# Binder variants against ribosomal protein bS6

The target is small ribosomal subunit protein bS6 from Levilactobacillus brevis.

Target sequence: METTKYEITYIIRPDLDDAAKTALVERFDKILTDNGAELINSKDWSKRRFAYEIGGFNEGIYHVITLNATDDKGLNEFDRLAKINDSILRHMIVKRED

Starting binder sequence: EEKPYRIVIIDENGDQSDLLFSSVDEFLEEAEEYRDYPAADIHIFEDEDGYAVLALKKVGDGDVWFYARAKTEEEAEEIKEELEEIFSQ

In silico complex, binder last:
Amino acid sequence: METTKYEITYIIRPDLDDAAKTALVERFDKILTDNGAELINSKDWSKRRFAYEIGGFNEGIYHVITLNATDDKGLNEFDRLAKINDSILRHMIVKRED
Amino acid sequence: EEKPYRIVIIDENGDQSDLLFSSVDEFLEEAEEYRDYPAADIHIFEDEDGYAVLALKKVGDGDVWFYARAKTEEEAEEIKEELEEIFSQ
């Protein structure tokens, strides 16, 4: 069974209050751990301005998760739910094979 | 083999495909193909493993992420400057 390190970057809409943003982050962290991933880190980097409008916003909060997983179940579920969540403007998943 | 440089293509349906590079020069050369698309600012993030340089561009109905890892802040700043030069043309 091979463990692989992944990194997820997602952009959160800037108009959530602190409690709503915390709940969003916790929910998406839980999606990963409920599906067997081990979280290494989950933290905000900062709010950034965009050169173009994303989801009606000119800025957003970058959040980065690093994790270990032995399959892609958590990653697939994260991807599916992030695509339909109005508070997540963009996301990407990077497989760290180093 | 370490591949610290990536161009991550997100299509109109949100489906992701990656271009992986082990050479910063090859990464930057490919990034030139996207110079005319609107971009967000280029950012440097520090983490426990070093630094990540990150940019996002709108490409058609989708997006393209430019992602590069660096061991030092100086290397990260150099990559960021190279990307800024490419994208400001």

Every structure here, like every gain, loss or tie, is computed rather than measured.

## Strands 4 and 5 and the nearby loops

Q: Binder L56, on strand 4, grazes target I11, Y52, I54 and R90, while binder loop residue D61 has no steady partner. What does L56M/D61K do?

A: The variant ties with the starting design, which remains the reference, the design to beat. M56 settles against target I11 and R90, and K61 stays free. Binder W65 loses target Y62, perhaps offsetting the new packing.

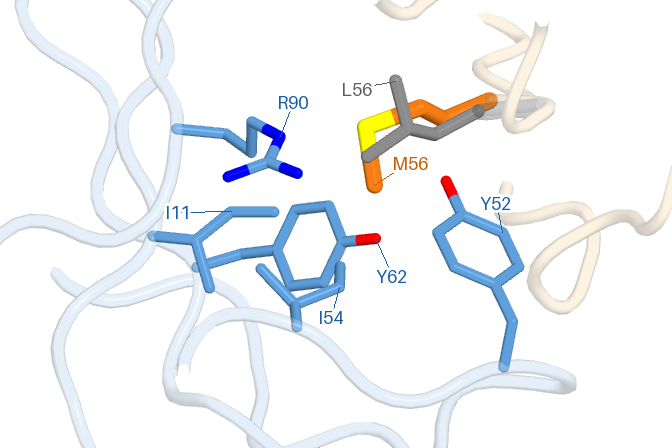
L56M beside target I11, Y52, I54, Y62 and R90, with the old side chain gray, the new one orange and the target blue. These views use one predicted model apiece and draw its polar contacts as dashes; a bond that most other predictions lack is treated as absent in the text.

Q: Binder loop residue E48 hydrogen-bonds to target N41. How does E48H fare?

A: The prediction hardly moves. H48 rests on target I40 and T66 instead, and binder H43 gains a hydrogen bond to target R48, apparently an even trade.

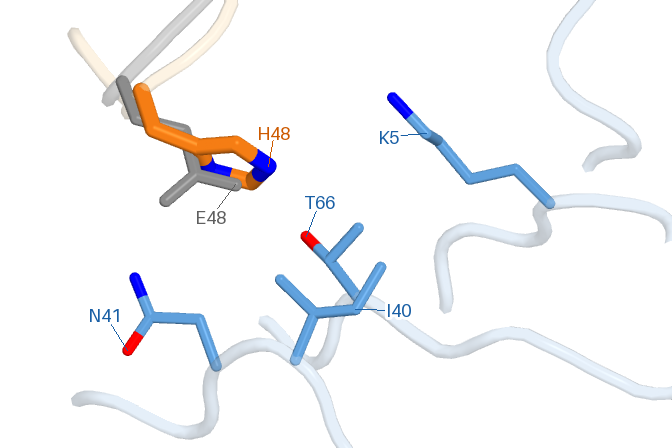
E48H near target K5, I40, N41 and T66.

Q: Binder Y67, on strand 5, hydrogen-bonds to target E7 and lies against E7, M92 and V94. What if it changes along with the loosely engaged binder L56, in L56Q/Y67F?

A: The result is level with the reference. F67 keeps target E7 and M92 without the hydrogen bond, while Q56 bonds to target Y62 and contacts shift around target F50 to Y52. The tyrosine hydroxyl may be dispensable, unless Q56 compensates.

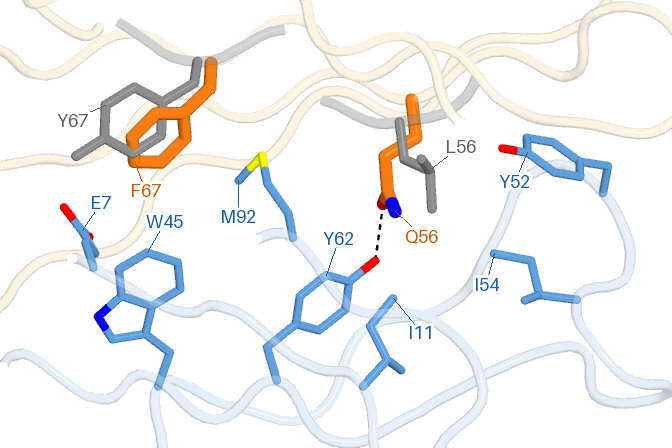
L56Q/Y67F with target E7, Y52, Y62 and M92.

## Around target V94 and Y52

Q: On strand 1, binder R6 touches target V94 and hydrogen-bonds to the backbone of target K95. Does R6K matter?

A: Yes, it is superior by the score and becomes the reference. K6 makes the same contacts, so they do not explain the gain.

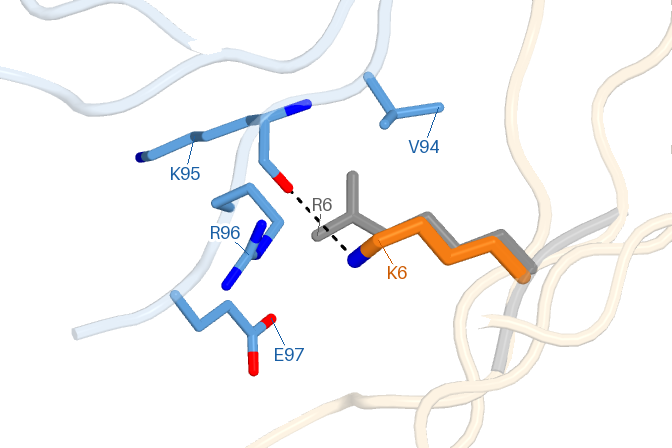
R6K alongside target V94, K95, R96 and E97.

Q: Binder K58, on strand 4, meets target Y52 through packing and a backbone hydrogen bond. What follows from K58F?

A: The modelled interaction holds steady, and K58 stays. The ring lies against target Y52 and I54, and this nonpolar contact may just balance the lost bond.

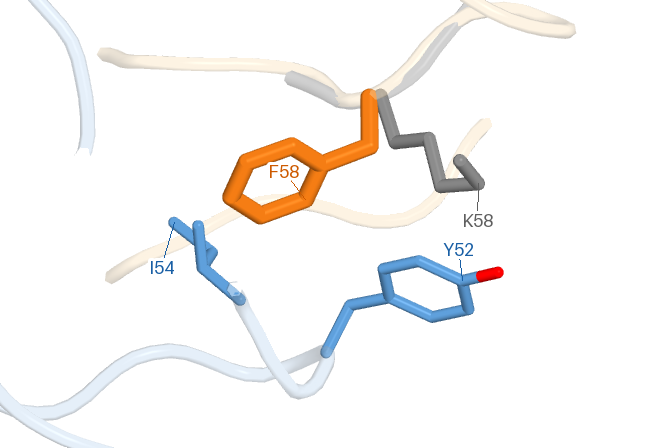
K58F next to target Y52 and I54.

Q: In the binder's loops, E2 brushes target E97, and A39 shares a backbone hydrogen bond with target A51. How does E2P/A39P compare?

A: It brings a predicted gain, and both swaps carry forward. P2 only skims target E97, and P39 skims target A51 and Y52 without the bond. Proline restricts the backbone and might steady these loops, but neither swap can be credited alone.

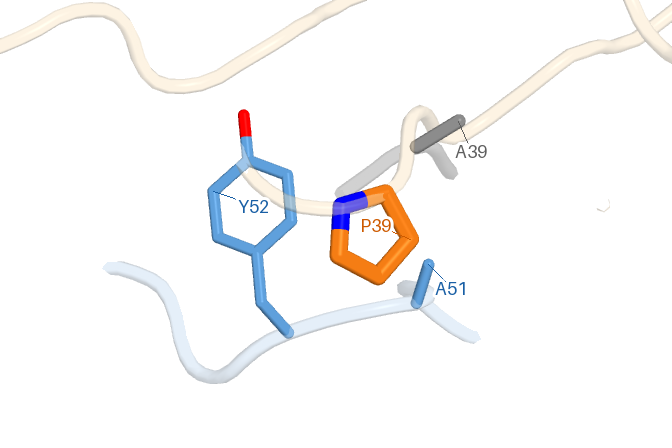
A39P near target A51 and Y52.

## The face of the target's sheet

Q: Binder Y67 bonds to target E7 and covers target M92 and V94. What happens with Y67L?

A: The two designs rank alike, so tyrosine stays. L67 holds only target M92, while polar contacts come and go elsewhere. A sizeable nonpolar side chain seems sufficient here, even without a ring.

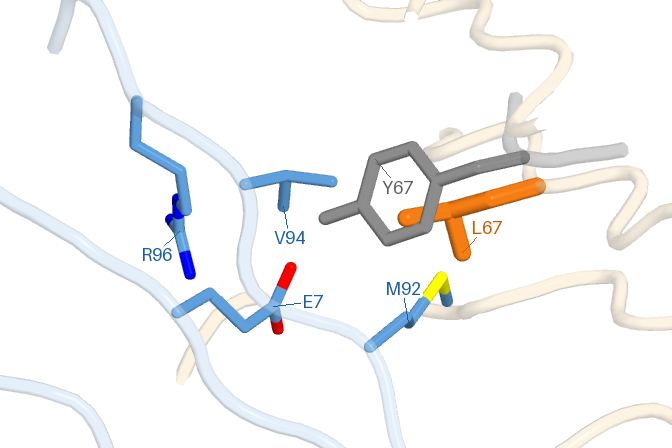
Y67L facing target E7, M92, V94 and R96.

Q: Binder D18, on strand 2, just reaches target I93, and binder A52, on strand 4, sits against target W45. What is the effect of D18S/A52L?

A: There is no clear predicted change. S18 has no steady contact, and L52 still meets target W45, suggesting that extra bulk fits but adds little.

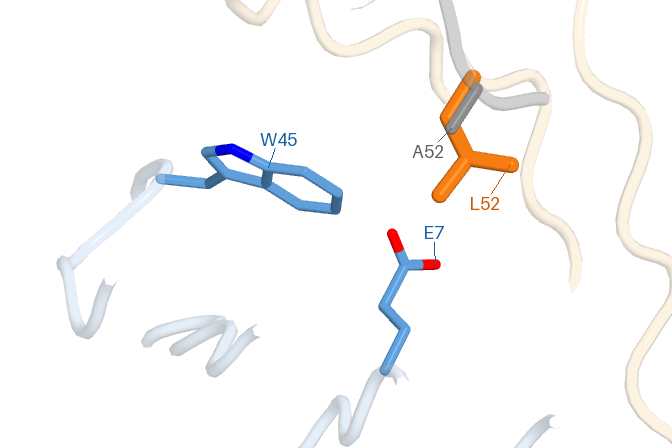
A52L with target E7 and W45.

Q: In this reference, binder L56 leans on target R90, and binder Y67 still engages target E7, M92 and V94. Where does L56N/Y67R rank?

A: It is inferior by the score and is dropped. N56 hydrogen-bonds to target Y52. R67 keeps target M92 and forms a salt bridge with target E7, but also approaches the positive target R96. That repulsion, or the loss of leucine's packing, could be responsible.

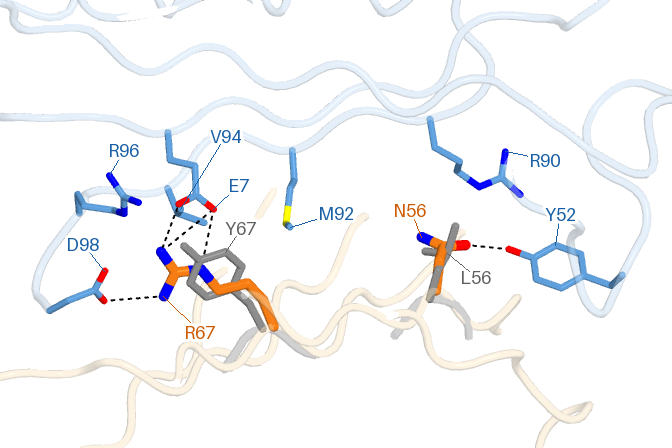
L56N/Y67R among target E7, Y52, R90, M92 and R96.

Q: Binder Q16, on strand 2, hydrogen-bonds to the backbone of target I93. Binder W65, on strand 5, spans target T9, I11, Y62, R90, H91 and M92. What comes of Q16A/W65M?

A: The modelled interaction gets much weaker. A16 has no steady partner, and M65 retains only target M92. Methionine probably cannot cover the surface that the broad indole ring does, though losing the glutamine's bond may contribute.

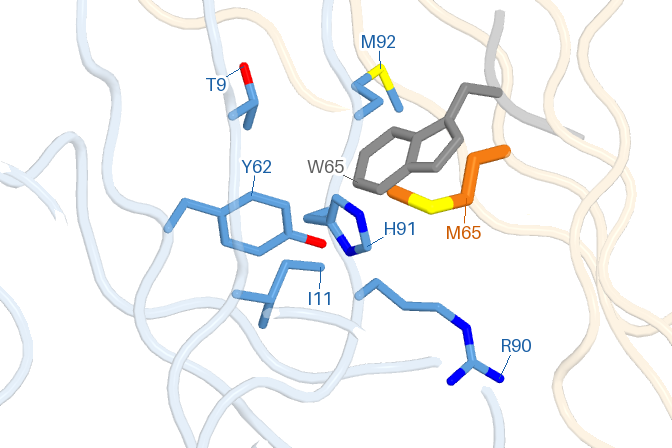
W65M opposite target T9, I11, Y62, R90, H91 and M92.

Q: Binder E1, at the chain's tip, grazes target E97, while binder F45, on strand 3, contacts target W45, R48 and Y62. How does E1G/F45M perform?

A: The modelled interaction gets stronger, making this the reference. G1 is unengaged, M45 nestles against target W45 and V64, and binder H43 also reaches W45. The flexible methionine may fit this patch better, although binder K3 also gains a backbone hydrogen bond to target E97, so either swap could matter.

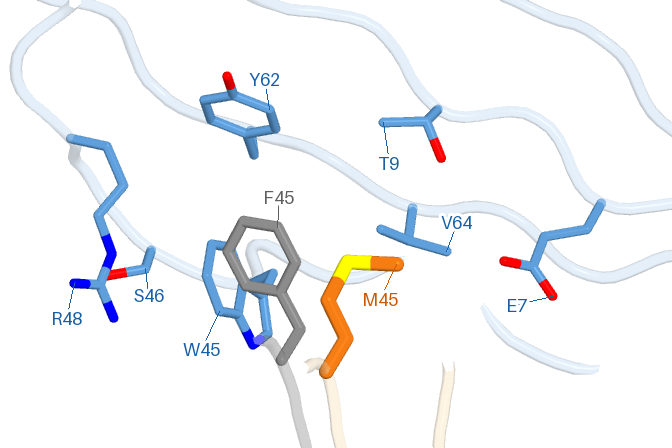
F45M amid target W45, R48, Y62 and V64.

Q: Binder loop residue K3 now rests on target E97 with a backbone hydrogen bond, and binder Y67 bonds to target E7 and touches V94. What does K3Y/Y67A yield?

A: A large predicted loss results. Y3 scarcely reaches target E97, A67 only brushes target M92, and binder R69 stops packing against target R96. Since leucine is tolerated at binder position 67, alanine may simply be too small, but K3Y may share the blame.

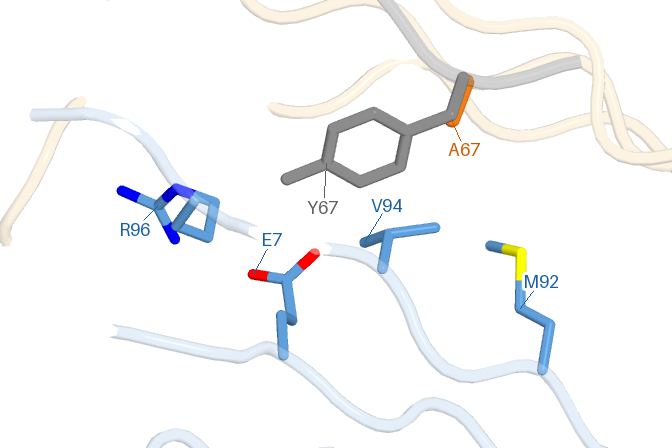
Y67A with target E7, M92, V94 and R96.

Q: Binder M45 touches target W45 and V64, and binder L56 touches target R90. What about M45F/L56I?

A: By the score, this variant is inferior. F45 returns to target W45, R48 and Y62, while I56 keeps target R90 and adds a backbone bond to target Y52. Binder K3 loses target E97, and binder H43 loses target W45. This fits a preference for methionine at binder position 45 without isolating it.

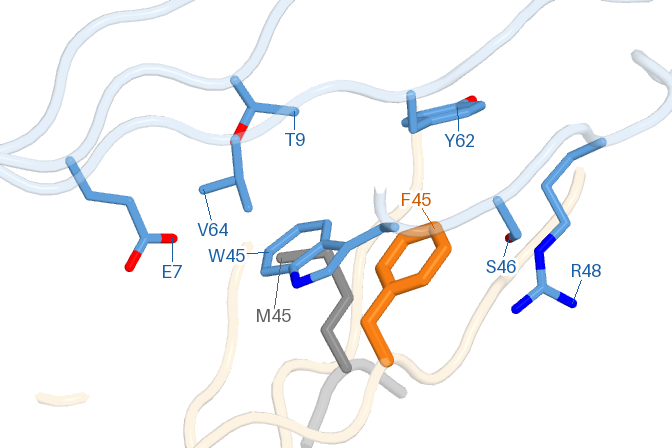
M45F beside target W45, R48, Y62 and V64.

Q: Binder I10, on strand 1, lightly contacts target H91, and binder W65 covers target T9, I11, R90, H91 and M92. How does I10S/W65M turn out?

A: The predicted loss is large. S10 makes no steady contact, M65 again holds only target M92, and binder Q16 loses its bond to target I93. Both variants containing W65M fall sharply, which points to the missing tryptophan, though it is never swapped alone.

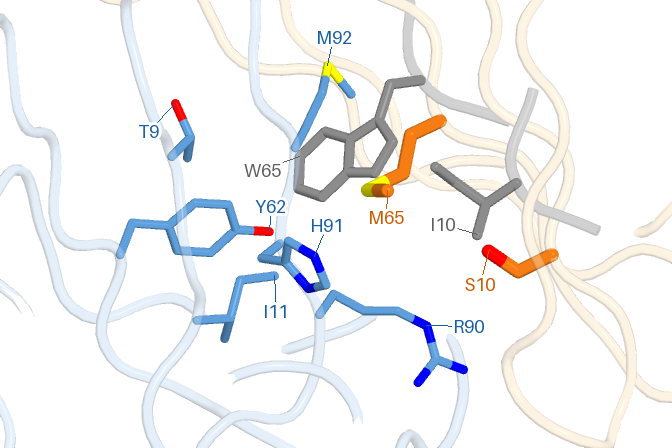
I10S/W65M near target T9, I11, R90, H91 and M92.

## The rim at target K83 and A51

Q: Binder D15, on strand 2, forms a salt bridge with K83 in a target helix. What does D15Y change?

A: Very little by the score, so the reference stands. Y15 merely grazes target K83, and binder R69 gains a salt bridge with target D98. The original bridge may be minor or compensated.

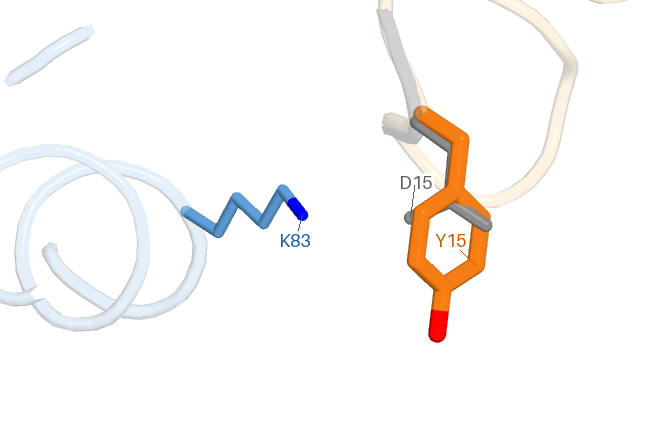
D15Y next to target K83.

Q: Binder loop residue P39 skims target A51 and Y52. How does P39V compare?

A: It gives a predicted gain and is kept. V39 touches the same pair just as lightly, but binder P38 and A40 now lie against target Y52, and A40 makes a backbone hydrogen bond with target A51. Valine probably helps by repositioning its neighbours.

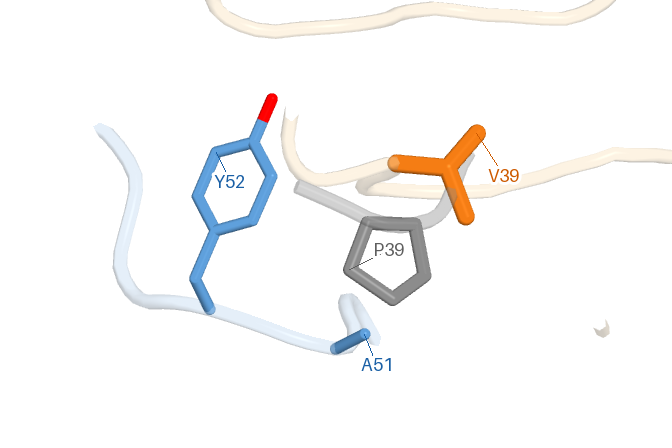
P39V with target A51 and Y52.

## The whole interface

The best design carries E1G/E2P/R6K/A39V/F45M. It is far superior to the start by the score, and its interface is predicted with confidence.

Final binder sequence: GPKPYKIVIIDENGDQSDLLFSSVDEFLEEAEEYRDYPVADIHIMEDEDGYAVLALKKVGDGDVWFYARAKTEEEAEEIKEELEEIFSQ

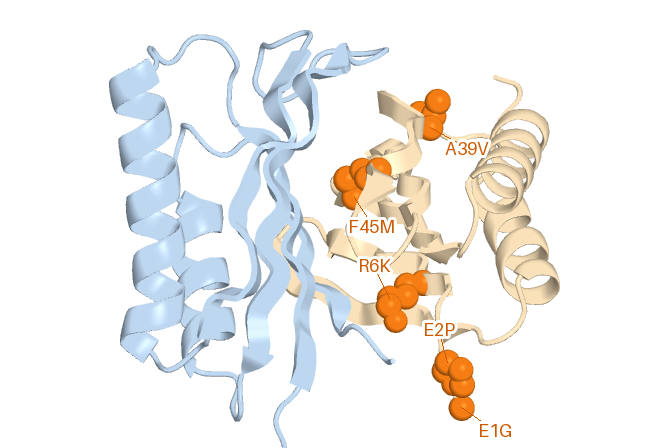
The final complex, with the target pale blue, the binder pale orange and side chains that differ from the start as orange spheres.

The predictions favor broad nonpolar coverage of the target's sheet. On the binder, that means tryptophan at 65 over the patch around target I11, R90 and M92, and probably methionine at 45 against target W45 and V64. Position 67 appears to need a sizeable uncharged side chain near target M92, with tyrosine, phenylalanine and leucine all tolerated.

At the edges, the predictions prefer lysine to arginine at binder position 6, beside target V94 and K95, and valine to proline at 39, where the loop meets target A51 and Y52. Binder positions 15, 48 and 58 accept the swaps tried with little effect. The choices to avoid are methionine at 65 and alanine or arginine at 67, bearing in mind that each appears only alongside another swap.